# Side-chain replacements in a nanobody designed against FlgB

The target is FlgB from Bacillota, a rod protein of the flagellar basal body. The site is mainly helical, with adjoining strand and loop segments, and mixes hydrophobic and charged side chains.

Target sequence: MSGLFSDTTLVALEKALDASGMRQKVIAHNIANVNTSGFKRSYVAFEEELQQALGRNRRLGLRRLDARHMGPARNLQEVQPQVKRDLSTSMRPDGNNVDIDLENTELAINSIMYNTAATRLNQKLQQLRYIINGGR

Starting nanobody (VHH) sequence: EVQLVESGGGVVQPGGSLRLSCAASGSISNIYYMAWYRQAPGKQRELVALILYQGLTYSADSVKGRFTISRVNAKDTVYLQMNSLRPEDTALYYCYMVQYRDGSRLRYWGQGTLVTVSS

The two are predicted to dock like this:
């Protein structure tokens, strides 16, 4: 499989699936700590950074993010899913910033992103099997 | 600093239609998604619809088939087309945006626009 993952699209799709698995665990952990005093939620950043690397965000292009040198990420293989802590304050008196409605929204988004990536990956793998089998 | 300004709310009869809009302005970078939430008096805030940066959408079961979210990329504006309105759709409707900027995920709420469906 190593030669097949030289395809930049396959690498990005596999990382998207990995990010989705990480995200489901992180969201579950946030929800499990909705009543933990002082708890700060975490999130997984991947699709945002991938979008930056592809240059697809119109605002990013207008903001001149170091495009002078090679852009923020020069190679899609350098973009990795990252767990980050959200240190924002909340109106909750216990300092916990988990909002169940927003966490459930993130779970719905994660389901959409997973299904999309899985479908695209299967399509791409079938395309590669066709090429490897001599166009059949 | 980002500001979200909702418009299009009002009073409408059951079965009628409204189109809400949310214009985002300010320091906008990588919009991850925009969404509409609503809150009726005495009820919890609930997600109505969302649209992801790549154009994929989601609508809550209670409004599926009646409400459609859309976006115009050049204007950083999202719309909620609300058809076949029912009295239970009466609520304050809020625009919500998540963007990724300078390595952080940032969240923004609008002030809300009131929708009243009365017979």
């Amino acid at each position: 499989m190593s030669g097949l993952f030289s395809d930049t699209t396959l690498v990005a799709l596999e990382k998207a699936l990995d990010a989705s698995g990480m995200r489901q665990k992180v969201i579950a952990h946030n929800i499990a700590n909705v009543n933990t005093s002082g708890f700060k939620r975490s999130y997984v950043a991947f699709e945002e950074e991938l979008q930056q690397a592809l240059g697809r965000n119109r605002r990013l292009g207008l903001r001149r993010l170091d495009a002078r040198h090679m852009g923020p990420a020069r190679n899609l293989q350098e973009v990795q899913p990252q767990v980050k802590r959200d240190l924002s304050t909340s109106m909750r008196p216990d300092g916990n910033n988990v909002d169940i409605d927003l966490e459930n929204t993130e779970l719905a988004i994660n389901s959409i992103m997973y299904n999309t990536a899985a479908t695209r990956l299967n399509q791409k793998l079938q395309q590669l099997r066709y090429i490897i089998n001599g166009g059949r | 600093e980002v500001q979200l300004v909702e418009s299009g709310g009002g009073v409408v009869q059951p079965g009628g239609s409204l189109r809400l809009s949310c214009a985002a302005s300010g320091s906008i970078s990588n919009i991850y998604y925009m969404a509409w939430y609503r809150q009726a008096p005495g009820k919890q805030r609930e997600l109505v619809a969302l649209i992801l940066y790549q154009g994929l959408t989601y609508s809550a079961d209670s409004v599926k088939g009646r409400f459609t979210i859309s976006r115009v990329n050049a204007k950083d504006t999202v719309y909620l087309q609300m058809n076949s309105l029912r009295p239970e759709d009466t609520a304050l409707y809020y625009c919500y945006m998540v963007q990724y900027r300078d390595g952080s995920r940032l969240r923004y709420w609008g002030q809300g626009t009131l929708v009243t469906v009365s017979s």

All structures and changes in binding are computational predictions, not laboratory measurements. Numbering is sequential along each chain and follows no antibody scheme.

In the starting model, the binder's framework, CDR1 and CDR2 cover a target helix bearing Leu102, Thr105, Ile109 and Ile112. CDR3 lies along the target strand at Tyr43 and reaches the acidic Glu48 and Glu49. Each candidate is made from and compared with the reference, the best design so far, which is initially the starting nanobody. All replacements are in the binder.

## 1. Asn30 to Asp, Ile31 to Leu, Tyr53 to Trp, Gln54 to Asp

In CDR1, Asn30 grazes target Glu48, Gln52 and Asn57, while Ile31 has no persistent contact. In CDR2, Tyr53 rests against target Glu47 and Gln51, and Gln54 brushes Met113. The calculation strongly disfavors this candidate. No reliable complex emerges, and the effects of added negative charge and altered shape cannot be separated.

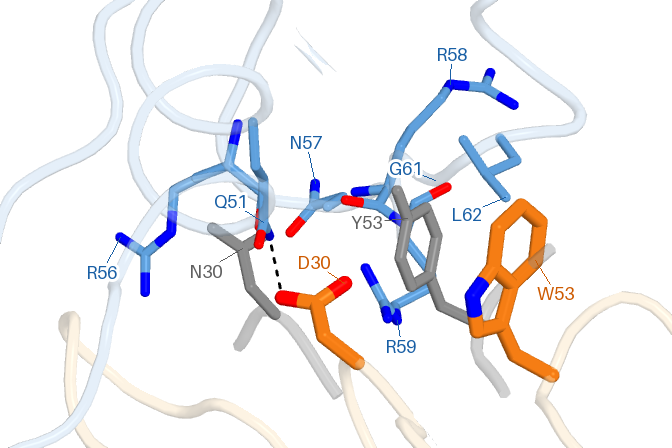
Tyr53 to Trp and Asn30 to Asp near target Gln51, Asn57 and Arg58, with old side chains gray, new ones orange and target residues blue. Here and below, any dashes link polar atoms that lie close in one sampled model; the text follows the consensus of the predictions, so the two can differ.

## 2. Asn30 to Asp

Asn30, in light contact with target Glu48, Gln52 and Asn57, is now replaced alone. The change is strongly disfavored and leaves the binder without a dependable placement. Aspartate has nearly the shape of asparagine, so repulsion from target Glu48 is a plausible cause.

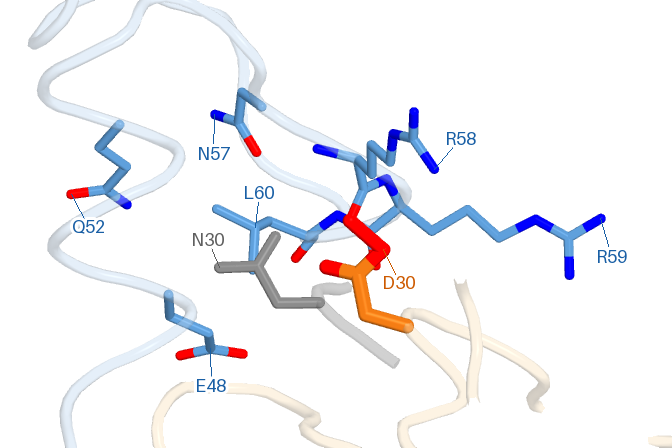
Asn30 to Asp, with target Glu48, Gln52 and Asn57.

## 3. Ile31 to Leu

Ile31, which has no lasting target partner, becomes its isomer. The calculation strongly disfavors the replacement and finds no reliable binding geometry. Target contacts do not explain this, although the different branching may disturb the conformation of CDR1.

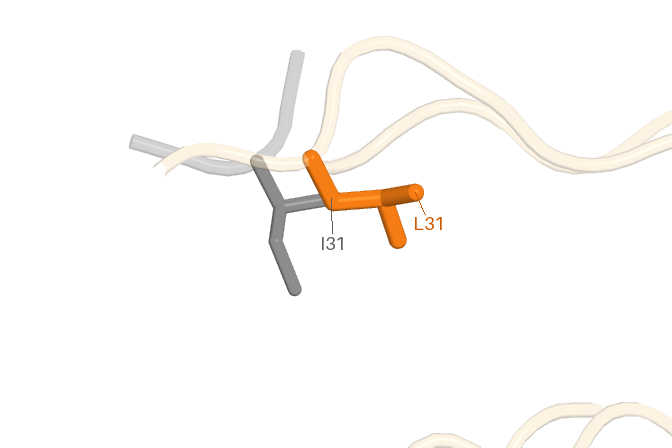
Ile31 to Leu, with no target residue close enough to draw.

## 4. Arg105 to Val

Arg105 in CDR3 forms salt bridges with target Glu48 and Glu106 and a hydrogen bond to the Val44 backbone. It also lies against target Tyr43, with a backbone hydrogen bond, near the like charges of Arg23 and Arg41. Valine is strongly disfavored, and the complex becomes uncertain. Losing arginine's reach and polar bonds probably outweighs any relief of repulsion.

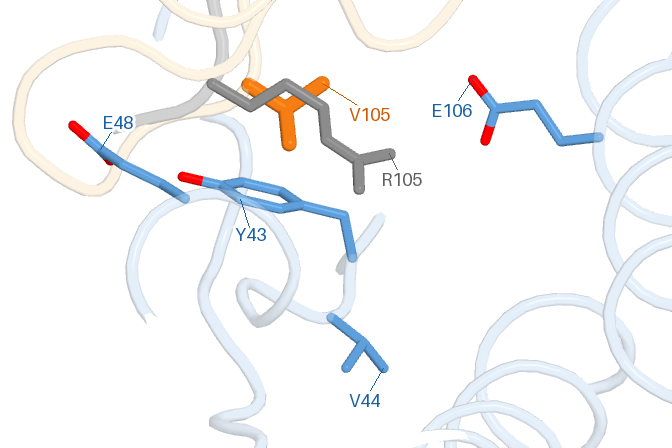
Arg105 to Val, with target Tyr43, Val44, Glu48 and Glu106.

## 5. Tyr33 to Glu, Ser104 to Gln, Arg105 to Tyr

Tyr33 in CDR1 covers target Thr105 and Ile109 and hydrogen-bonds to Glu106. In CDR3, Ser104 skims target Tyr43, and Arg105 pairs with Glu48 and Glu106. This combination is strongly disfavored, with no trustworthy docking. Adding an acid near target Glu106 while removing its cationic partner may be responsible.

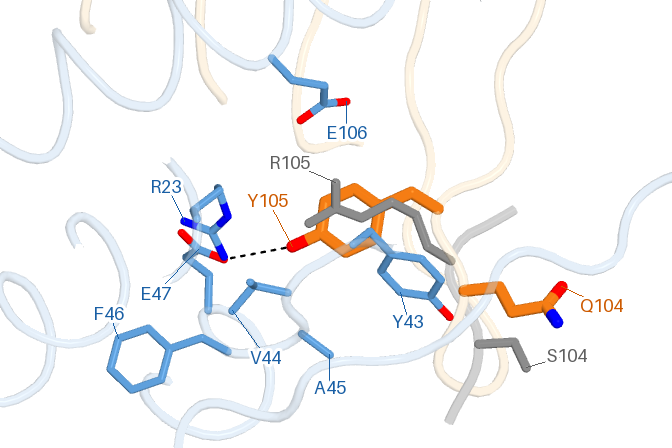
Arg105 to Tyr and Ser104 to Gln, with target Arg23, Tyr43 and Glu106.

## 6. Asn30 to Asp, Tyr32 to Leu, Tyr33 to Phe, Tyr100 to Phe

In CDR1, Asn30 is peripheral, Tyr32 leans on target Glu47, and Tyr33 hydrogen-bonds to Glu106. Tyr100 in CDR3 contacts target Ala45 and Glu48 and hydrogen-bonds to Glu49 and Lys84. The calculation strongly disfavors the set and cannot place it reliably. Asp30 alone has that effect, so little can be inferred about the three tyrosines.

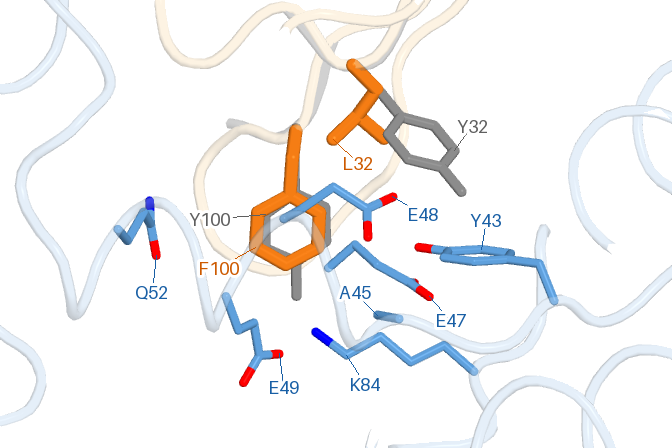
Tyr100 to Phe and Tyr32 to Leu, overlaid on the earlier design's pose, with target Glu47, Glu49 and Lys84.

## 7. Asn30 to Arg, Leu56 to Phe, Ser104 to Val

Leu56 in CDR2 sits against target Ile112 and Thr116, while Asn30 and Ser104 make only glancing contacts. The candidate is disfavored. Arg30 gains a salt bridge with target Glu48, but Phe56 scarcely engages the helix, and binder Tyr53 loses its packing against target Glu47 and Gln51. The new charge pair apparently does not repay these losses.

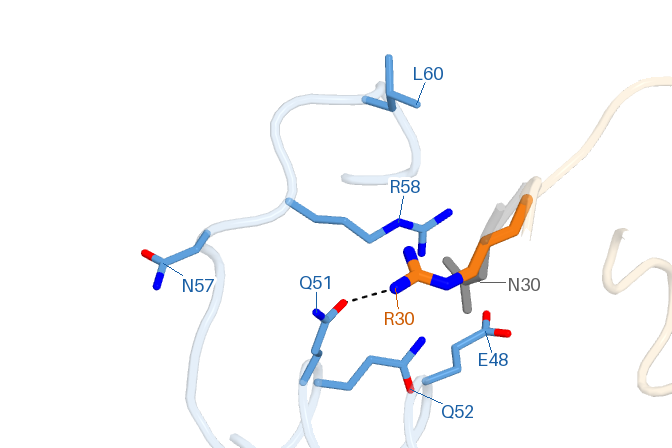
Asn30 to Arg, with target Glu48, Gln51 and Gln52.

## 8. Ile28 to Val, Ser29 to Leu, Tyr58 to Leu, Ser104 to Gly

Ile28 and Ser29 in CDR1 graze target Arg59, Tyr58 in CDR2 contacts Ile112, and Ser104 brushes Tyr43. The calculation strongly disfavors these replacements. Leu29 reaches target Leu60 and Leu58 retains Ile112, but binder Leu56 loses target Thr116. The backbone hydrogen bonds from binder Gly103 to target Lys84 and from binder Arg105 to target Tyr43 also disappear, perhaps because the intervening glycine loosens CDR3.

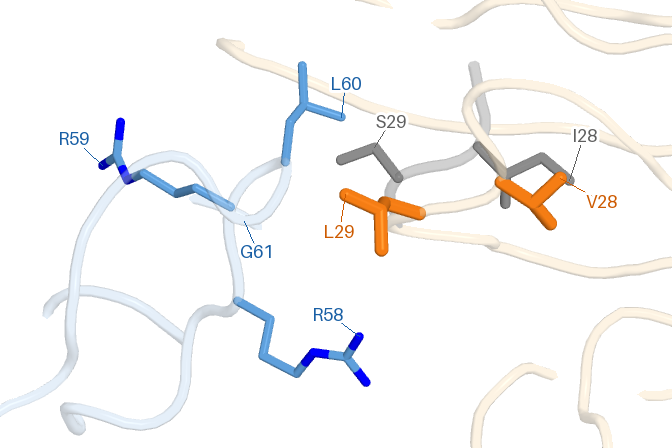
Ser29 to Leu and Ile28 to Val near target Arg59 and Leu60, with the old binder overlaid on the new pose.

## 9. Tyr53 to Gln

Tyr53, whose side chain lies against target Glu47 and Gln51, is replaced alone. Glutamine is disfavored. It keeps no consistent target contact, suggesting that a flexible amide cannot supply the broad packing surface of the ring.

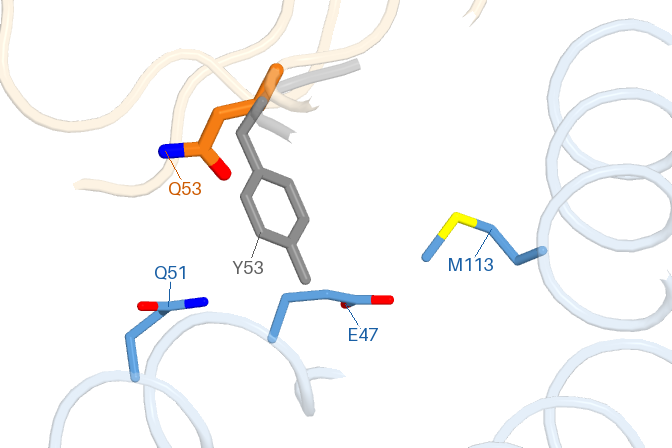
Tyr53 to Gln, with target Glu47, Gln51 and Met113.

## 10. Tyr53 to Ser, Tyr100 to Phe, Ser104 to Leu

Tyr53 contacts target Glu47 and Gln51, Tyr100 hydrogen-bonds to Glu49 and Lys84, and Ser104 skims Tyr43. The calculation disfavors the candidate. Ser53 loses contact, Leu104 remains marginal, and Phe100 rests on target Glu47 and Glu48 without the former hydrogen bonds. Binder Arg105 loses its bond to target Val44, and binder Arg107 its salt bridge with target Asp86. The missing ring at position 53 probably contributes, as in candidate 9.

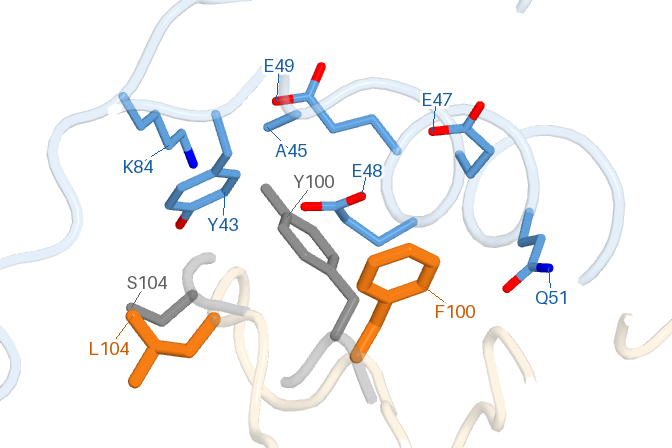
Tyr100 to Phe and Ser104 to Leu, with target Tyr43, Glu47, Glu48 and Lys84.

## 11. Tyr32 to His

Tyr32, which leans on target Glu47, receives a smaller ring. Histidine is strongly disfavored, and no well-defined complex is obtained. The more polar imidazole may provide too little hydrophobic surface here.

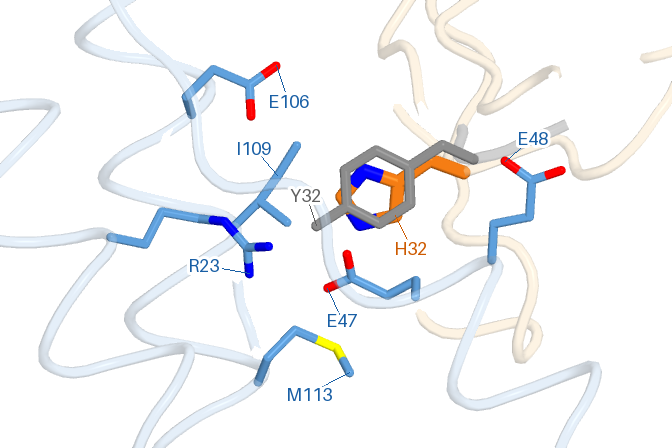
Tyr32 to His, with target Arg23, Glu47 and Ile109.

## 12. Asn30 to Ser, Tyr53 to Val, Arg101 to Ile

Asn30 lies at the interface edge, Tyr53 meets target Glu47 and Gln51, and Arg101 in CDR3 has no regular partner. The calculation strongly disfavors the combination. None of the new side chains holds a contact, although binder Gly103 gains a backbone hydrogen bond to target Tyr43. Removing Tyr53 likely accounts for part of the decline, but the contacts do not explain its size.

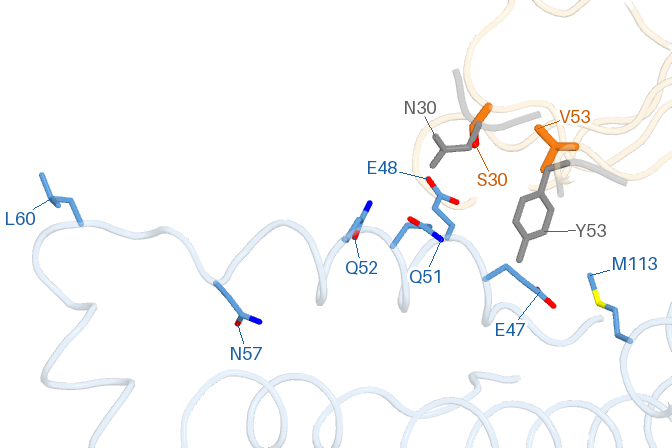
Asn30 to Ser and Tyr53 to Val, with target Glu47, Glu48 and Gln51.

## 13. Gln54 to Asn

Gln54, which just reaches target Met113, is shortened by one methylene group. The replacement is favored, and this candidate becomes the reference. Asn54 touches Met113 just as lightly. Elsewhere, binder Arg107 gains packing against target Leu102, and binder Arg105 loses its bond to the target Val44 backbone. The local contacts offer no explanation, so the benefit may be indirect.

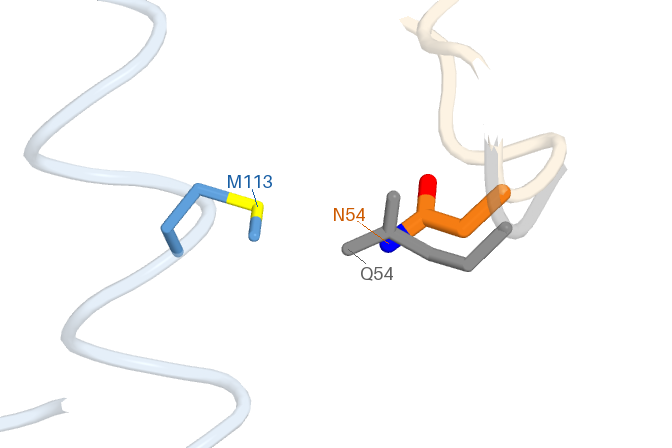
Gln54 to Asn, with target Met113.

## 14. Asn30 to Ser, Tyr32 to Leu, Leu56 to Ile

In the new reference, Asn30 has no stable contact, Tyr32 only grazes target Glu47, Glu48, Glu106 and Ile109, and Leu56 covers Ile112 and Thr116. The calculation favors the candidate, and all three replacements join Asn54 in the reference.

Ser30 brushes target Asn57, Leu32 settles against Glu48, and Ile56 retains Ile112. Binder Tyr33 adds packing against target Glu106, as does binder Tyr100 against Glu49 and Gln52. A closer overall fit is a reasonable explanation, though no single replacement can be credited.

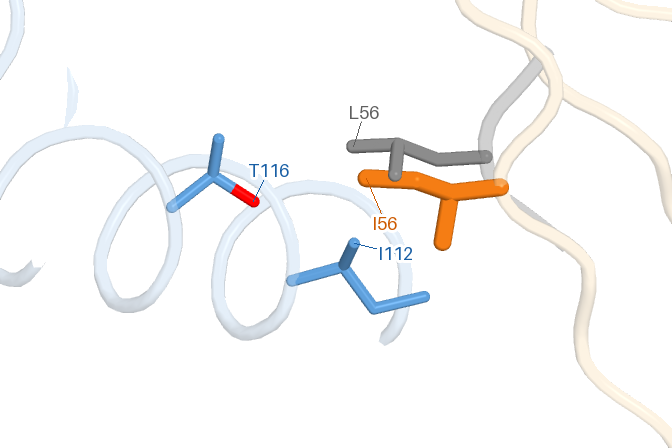
Leu56 to Ile, with target Ile112 and Thr116.

## 15. Tyr33 to Leu, Ser104 to Gly, Arg105 to Lys, Arg107 to Lys

Tyr33 engages target Thr105, Glu106 and Ile109, and Ser104 skims Tyr43. Arg105 pairs with target Glu48 and Glu106, while Arg107 pairs with Asp86 beside Arg41. The set is strongly disfavored and yields no reliable complex. Charge is conserved, so the loss probably involves side-chain shape, hydrogen-bond geometry or loop flexibility.

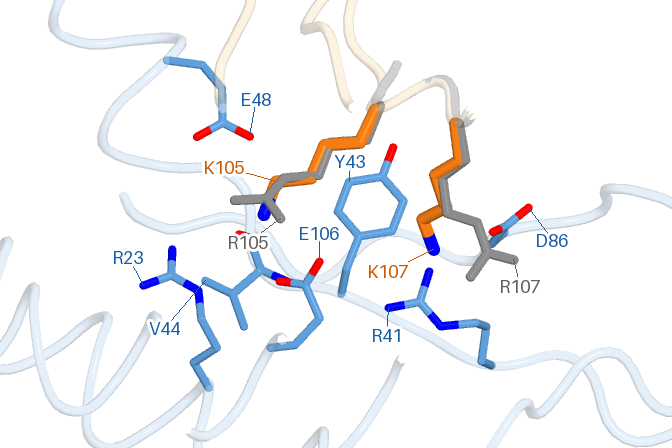
Arg105 to Lys and Arg107 to Lys, overlaid on the earlier design's pose, with target Arg41, Glu48, Asp86 and Glu106.

## 16. Leu50 to Ile, Ile56 to Ala, Tyr100 to Asp, Arg105 to Tyr

In CDR2, Leu50 and Ile56 contact target Ile109 and Ile112, respectively. Tyr100 lies over target Ala45, Glu48, Glu49 and Gln52, and Arg105 bridges Glu48 and Glu106. The calculation strongly disfavors this candidate and leaves its orientation unresolved. Likely contributors are reduced helix coverage, an aspartate facing target glutamates, and the removal of Arg105.

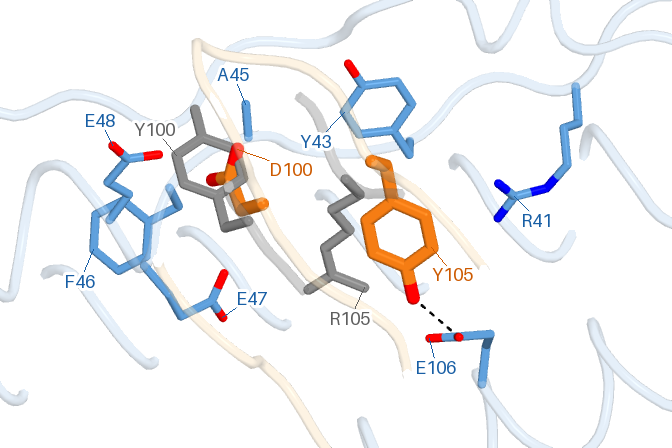
Arg105 to Tyr and Tyr100 to Asp, with target Tyr43, Glu48 and Glu106.

## 17. Leu32 to Tyr, Tyr100 to Phe, Asp102 to Asn, Arg107 to Gln

Leu32 contacts target Glu48, and Tyr100 hydrogen-bonds to Glu49 and Lys84. Asp102 in CDR3 has no lasting partner, while Arg107 pairs with target Asp86 but abuts the like-charged Arg41. The candidate is favored and becomes the reference.

The binder shifts on the target. The restored Tyr32 hydrogen-bonds to target Arg23 and contacts Glu47 and Ile109, while Phe100 lies against target Tyr43, Ala45 and Glu48. Asn102 makes a backbone hydrogen bond with target Glu48, and Gln107 grazes target Leu102. Binder Ser30, Leu52 and Tyr53 gain packing against target Glu48, Met113 and Glu47, respectively.

Binder Arg105 moves away from target Arg23 but loses its Glu48 salt bridge, and binder Tyr33 loses packing against target Glu106. New packing and less crowding of like charges may outweigh the lost bonds, but the individual contributions are unresolved.

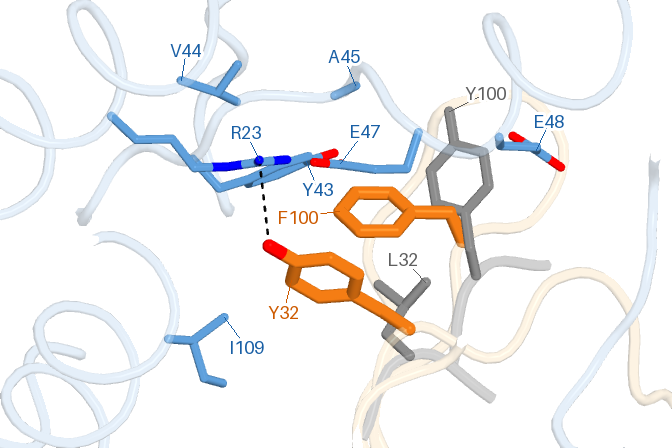
Tyr100 to Phe and Leu32 to Tyr, with target Arg23, Tyr43, Ala45, Glu47 and Ile109.

## 18. Asn102 to Ser

Binder Asn102 shares a backbone hydrogen bond with target Glu48. The calculation is essentially indifferent to serine, and the reference stands. Ser102 keeps the bond, consistent with an interaction that either small, neutral side chain can support.

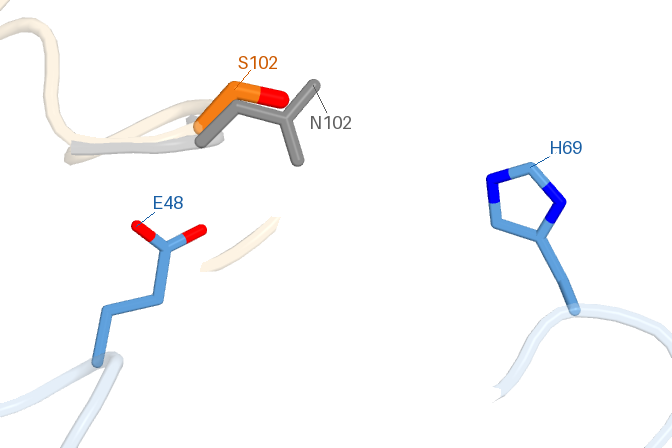
Asn102 to Ser, with target Glu48 and His69.

## Final design and predicted preferences

Candidate 17 is the best overall and is strongly favored over the start, with a confidently predicted interface. It carries Asn30 to Ser, Gln54 to Asn, Leu56 to Ile, Tyr100 to Phe, Asp102 to Asn and Arg107 to Gln.

Final sequence: EVQLVESGGGVVQPGGSLRLSCAASGSISSIYYMAWYRQAPGKQRELVALILYNGITYSADSVKGRFTISRVNAKDTVYLQMNSLRPEDTALYYCYMVQFRNGSRLQYWGQGTLVTVSS

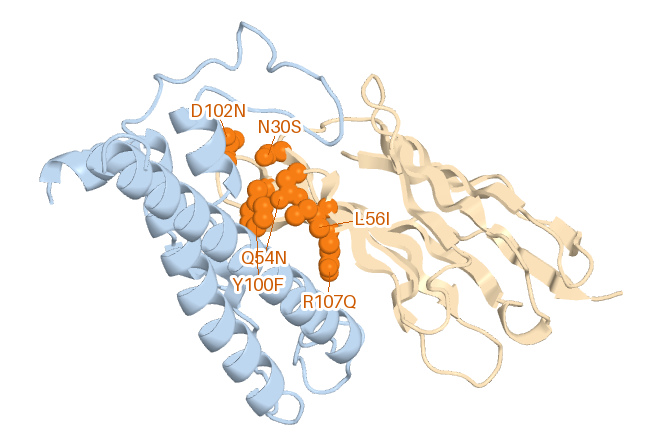
The final complex, with the target pale blue, the binder pale orange and side chains that differ from the start as orange spheres.

The predictions favor aromatic and aliphatic cover for the target helix. Binder Tyr37, Tyr96 and Trp109 meet target Leu102, binder Tyr33, Leu50 and Leu52 meet Ile109, and binder Ile56 and Tyr58 meet Ile112. Several of these positions are never varied, so their roles rest on modelled contacts alone.

Beside this surface, the favored designs keep binder Tyr33 and Arg105 as polar partners for target Glu106, Tyr53 as a packing ring, and the CDR3 backbone bonded to the target strand at Tyr43. In suitable combinations, binder position 32 accepts tyrosine or leucine, position 100 tyrosine or phenylalanine, and positions 102 and 107 neutral polar side chains.

The predictions argue against binder Asp30, Leu31, His32, Gln53 and Val105, each disfavored on its own, and every candidate that replaces Tyr33, Tyr53 or Arg105 is disfavored. They favor keeping these anchors and avoiding added negative charge near the target's glutamates.